Designing a nanobody against a Chloroflexota nucleotidyltransferase family protein

The binder covers a patch of this nucleotidyltransferase family protein where a helix runs through a short loop into a strand. A model builds each complex and judges its interface, so structures and outcomes alike are computed, not measured.

Target sequence: MLAAVILAAGGSSRMGRPKQLLKFRGTSLLRRAIDTAQAVPTDQVIVVLGHAADQLLLECQPTNATVVLNDQWMEGVSTSLRGGLAAVSSEARGVFIYPADMPLVTPEALRELAHRQWVSGRPAAMTEAGGVRGVPVFITRSLFPALMIQEGDVGGAQYLRAHPESVEAVHFNDPDLVRDVDRPEDYARLLELDPDAEFA

Starting nanobody: QVQLQESGGGLVQAGGSLRLSCAASGSNFSIYNGGWYRQAPGKQRELVAAILSDGSLFYANSVKGRFTISRDNAANTVYLQMNSLKPEDTAVYYCNVLARISRGLLKIYWGQGTQVTVSS

The target's helix presents D54, L57, L58 and Q61, the loop spans P62 to A65, and the strand begins at T66, with D71 just beyond its end. Numbering is sequential along each chain, not by an antibody scheme. Every swap is in the binder, and each variant is built on and compared with the current lead, initially the starting nanobody.

1. Y32L+S53R+L105R is predicted to impair binding severely. In the current lead, binder Y32 in CDR1 rests against target L57 and L69, S53 in CDR2 has no steady partner, and L105 in CDR3 grazes the strand. The variant has no reliable placement on the target. Losing the aromatic ring or adding long, charged side chains could be responsible.

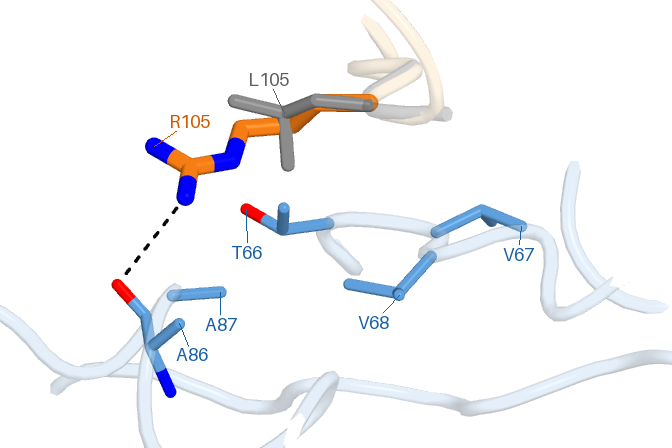
L105R beside target T66, V67, V68 and A87, with the old side chain gray, the new one orange and target residues blue. These views use one predicted model apiece and draw its polar contacts as dashes; the discussion ignores those that don't recur across predictions.

2. G35H+N96W+K107N is predicted to impair binding greatly. Binder N96 in CDR3 originally hydrogen-bonds to both the backbone and side chain of target Q61, while G35 skims Q61 and K107 lies against target T66. The model cannot confidently dock the variant. Bulky rings may crowd Q61, though no swap can be blamed individually.

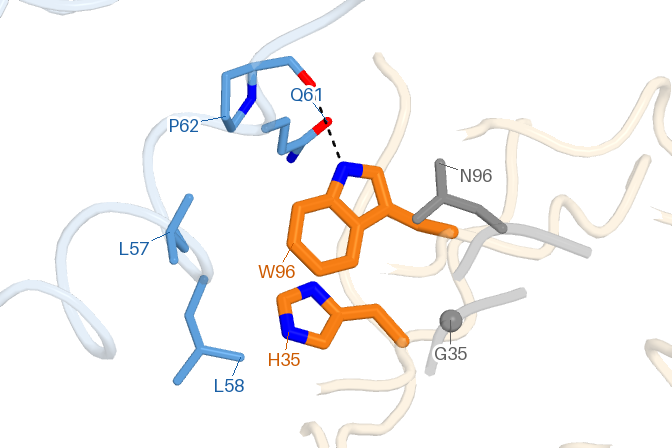
N96W and G35H with target L57, L58, Q61 and P62.

3. G104R leaves predicted binding essentially unchanged. This CDR3 position keeps its backbone hydrogen bond to target L69, the arginine forms a salt bridge with target D71, and binder L105 settles onto target T66. Exposed salt bridges often repay little more than the cost of shedding water, which may apply here. The swap is not kept.

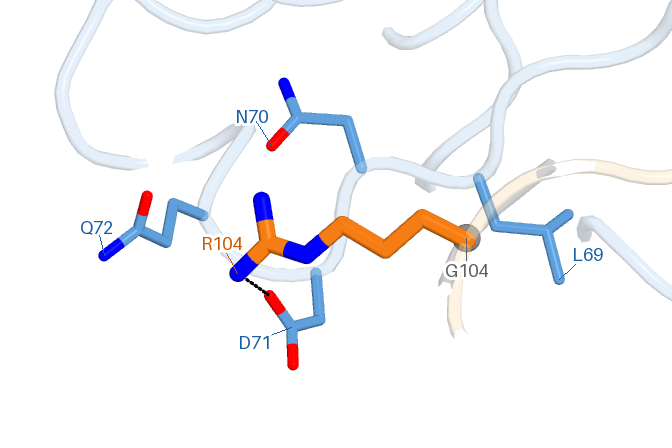
G104R with target L69, N70, D71 and Q72.

4. S53H also makes no appreciable difference to predicted binding. The serine has no consistent contact, whereas histidine reaches target D54 with a hydrogen bond. That bond may simply replace one to water, and the starting nanobody remains the current lead.

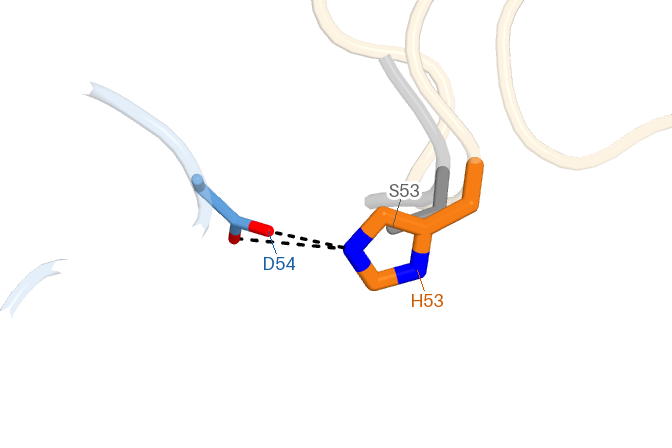
S53H beside target D54.

5. I108Q is predicted to impair binding. The CDR3 isoleucine sits against target Q61, T63 and A65, where the helix gives way to the loop. With glutamine, the complex has no dependable arrangement. This lone swap suggests that the spot suits a branched, nonpolar side chain better than a flexible amide.

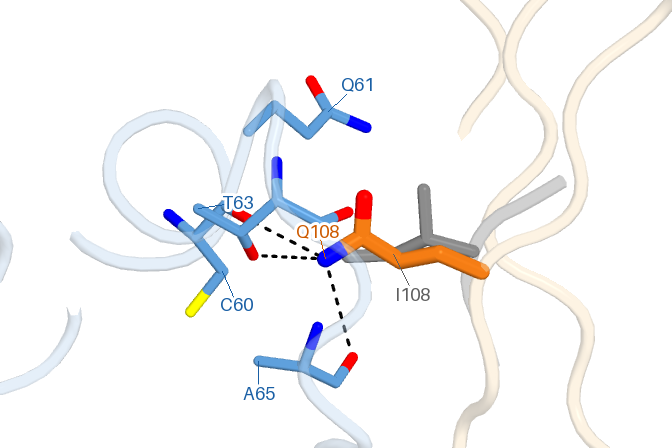
I108Q with target C60, Q61, T63 and A65.

6. For N33T+L52I+L105V, the prediction is sharply impaired binding. Beforehand, binder N33 hydrogen-bonds to target Q61, L52 leans on target L58, and L105 brushes the strand. Afterwards, the binder's position is uncertain. The swaps look conservative, but each introduces branching next to the backbone, which may alter reach and loop shape.

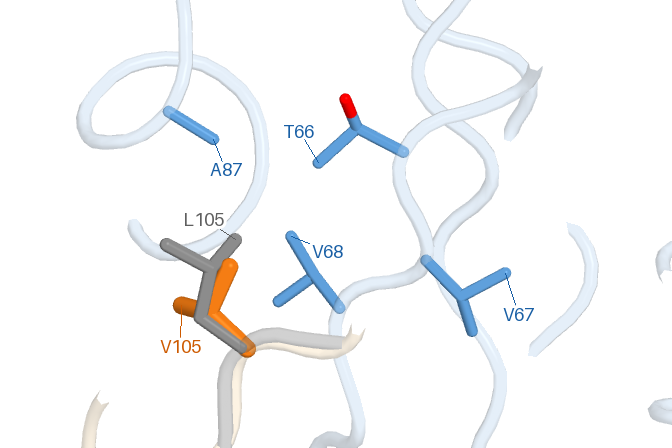
L105V with target T66, V67, V68 and A87.

7. F58I is predicted to improve binding. Both phenylalanine and isoleucine at this CDR2 position press against target L58, so the contacts alone do not explain the gain. The smaller aliphatic side chain may fit the leucine more comfortably. This variant becomes the current lead.

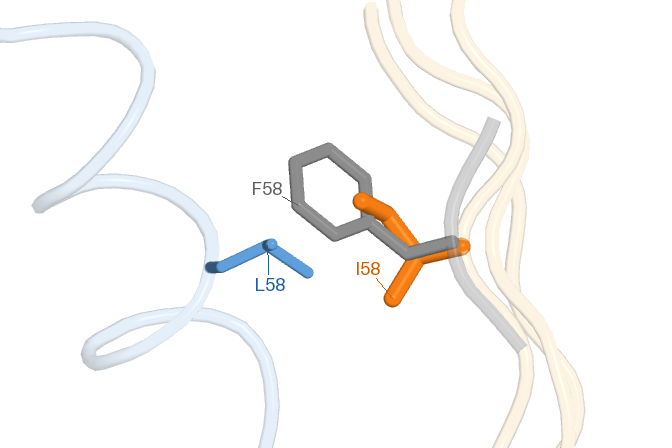
F58I beside target L58.

8. L98V is predicted to improve binding further. The CDR3 leucine contacts target L57, while the shorter valine meets both L57 and Q61. Elsewhere, binder D54 no longer sits close to the like-charged target D54, although binder R103 loses its salt bridge to target D71. A snugger fit on the helix and less repulsion plausibly outweigh that loss. L98V joins F58I in the current lead.

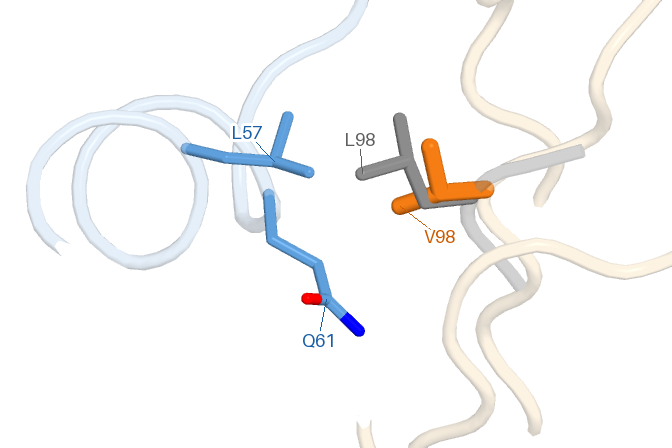
L98V with target L57 and Q61.

9. G35R+G104S+L106M is predicted to impair binding substantially. Where glycine only skims target Q61, binder R35 hydrogen-bonds to it and lies against Q61 and L58. Binder S104 and M106 preserve the backbone bonds to the strand, but methionine retains only L69 of the leucine's packing partners, target L57, V67 and L69. Binder Y37, I58 and W110 also lose contacts with target P62, L58 and N64, respectively. The new contacts seem to come at the expense of the wider fit.

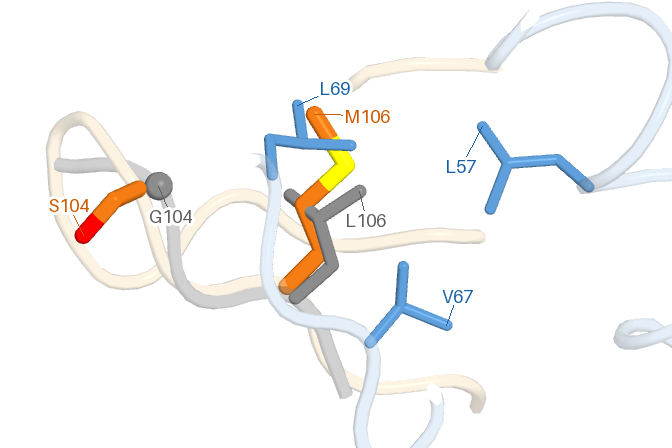
L106M and G104S with target L57, V67 and L69.

10. G104R, now on the lead carrying F58I+L98V, leaves predicted binding about the same. The backbone bond to target L69 persists and binder L105 again meets target T66, but no salt bridge forms. Arginine appears to be tolerated without helping by itself, and it is not kept.

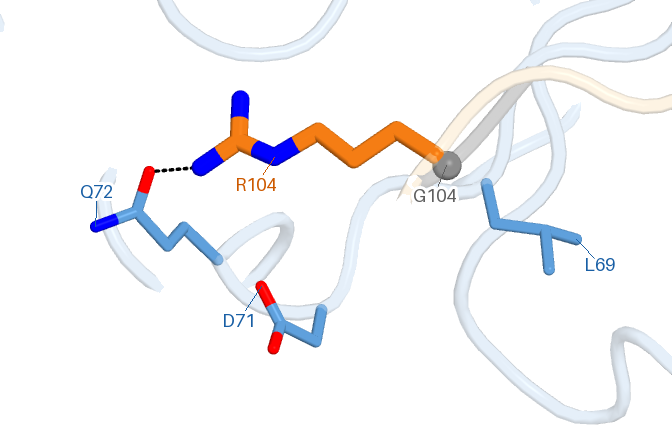
G104R with target L69, D71 and Q72.

11. G34A+S53N+G104R is predicted to improve binding. Binder A34, like the glycine before it, only grazes target Q61, and N53 gives up the serine's faint contact with target D54. Binder R104 keeps the backbone bond to target L69 and pairs with D71, while L105 rests on target T66. Because G104R alone is neutral, the gain may involve the other swaps, perhaps through loop shape, or the combination. All three enter the current lead.

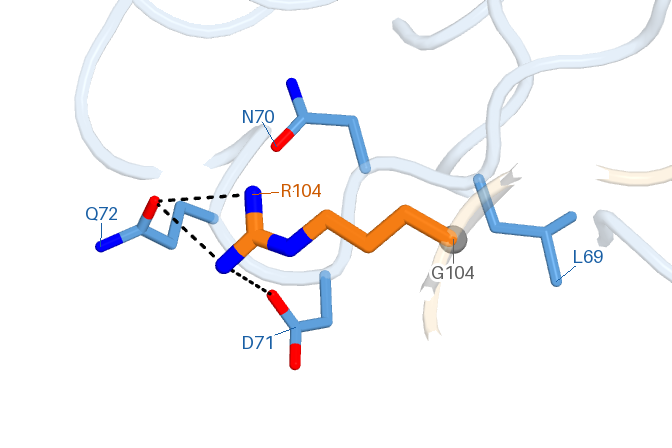
G104R with target L69, N70, D71 and Q72.

12. With R103A+L105Q+L106S, binding is predicted to be heavily impaired. In the current lead, binder R103 hardly reaches target D71, L105 contacts T66, and L106 nestles among L57, V67 and L69. The model finds no convincing complex for the variant. Turning both leucines polar probably strips away useful nonpolar contact, but their contributions are not separated.

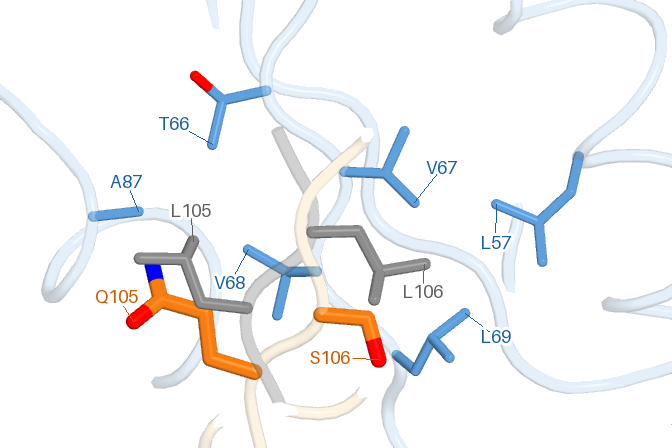
L106S and L105Q with target L57, T66, V67, V68 and L69.

13. Y32R+N96V+L105R is predicted to impair binding by a wide margin. In the current lead, binder Y32 hydrogen-bonds to target D54 and lies against D54 and L57, N96 holds target Q61, and L105 touches T66. The variant cannot be placed with confidence. Valine has no amide to offer Q61, and the arginines bring charge to partly nonpolar surfaces; any of these changes could matter.

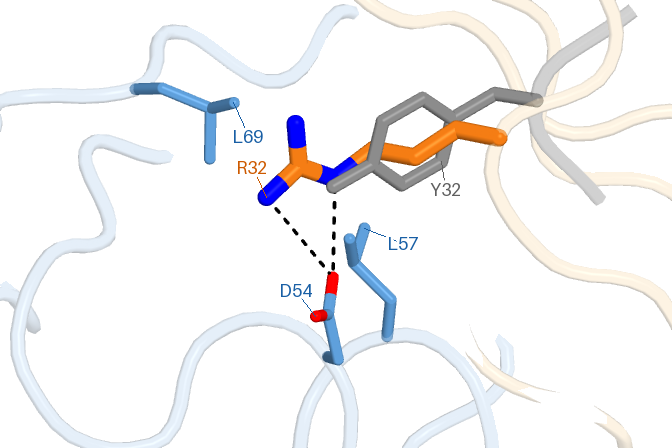
Y32R with target D54, L57 and L69.

14. N96F is predicted to impair binding. Phenylalanine still lies against target Q61, but the asparagine's hydrogen bonds to its backbone and side chain disappear, and binder I108 loses contact with target T63. With the position tested alone, the likely lesson is that nonpolar bulk cannot replace a well-placed polar partner for Q61.

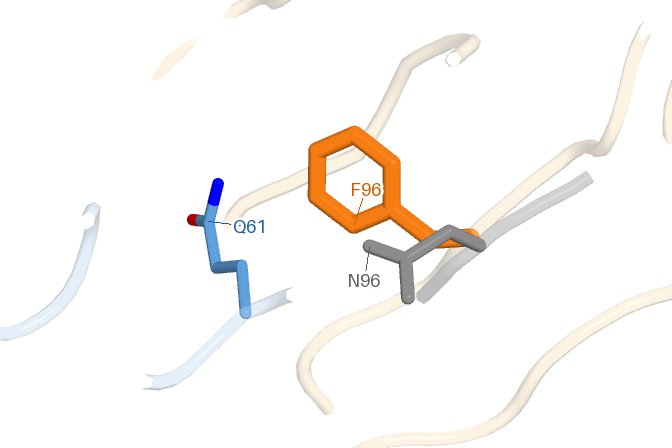
N96F beside target Q61.

15. A34V+L52R+L105F is predicted to impair binding drastically. Binder V34 remains marginal to target Q61, and R52 keeps little of the leucine's contact with target L58. Binder F105 trades target T66 for V68, A86 and A87, while Y32 gains target L69 and R104 loses its salt bridge to D71. Poorer cover of L58 or a shifted CDR3 may outweigh the added packing.

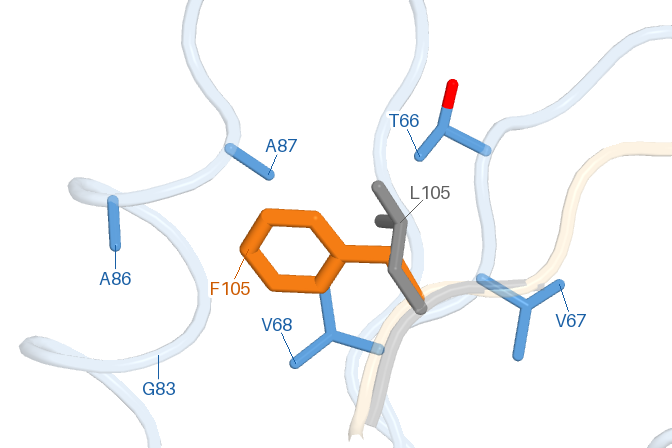
L105F with target T66, V67, V68, A86 and A87.

The best design overall is variant 11, which carries G34A+S53N+F58I+L98V+G104R. Its interface is modelled with confidence, and it is predicted to bind far better than the starting nanobody.

Final nanobody: QVQLQESGGGLVQAGGSLRLSCAASGSNFSIYNAGWYRQAPGKQRELVAAILNDGSLIYANSVKGRFTISRDNAANTVYLQMNSLKPEDTAVYYCNVVARISRRLLKIYWGQGTQVTVSS

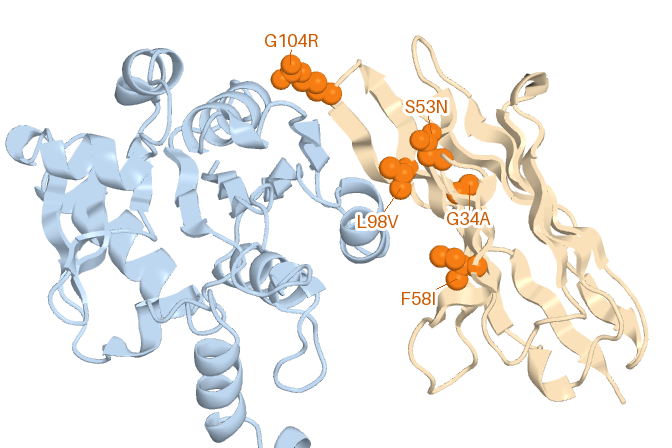
The whole final complex, with the target pale blue, the binder pale orange and side chains that differ from the start as orange spheres.

On the target's helix, the predictions favor compact aliphatic side chains: isoleucine at binder position 58 against target L58, and valine at 98 against L57 and Q61. They also favor a hydrogen-bonding amide at binder 96 for target Q61, and nonpolar I108 where the helix meets the loop.

In the best model, the CDR3 backbone at 104 and 106 pairs with the target strand, and binder L106 covers target L57, V67 and L69. Binder Y32, N33 and L52 complete the hold on the helix, while framework Y37 and W110 cover target P62. Keeping these is prudent, although none is changed in isolation.

The predictions argue against a polar residue at binder 108 or an aromatic ring at 96. With less certainty, since the swaps come in groups, they discourage bulk at 35, charge at 32 or 52, and replacing L105 or L106. An added polar contact to target D54 or D71 brings no predicted gain on its own.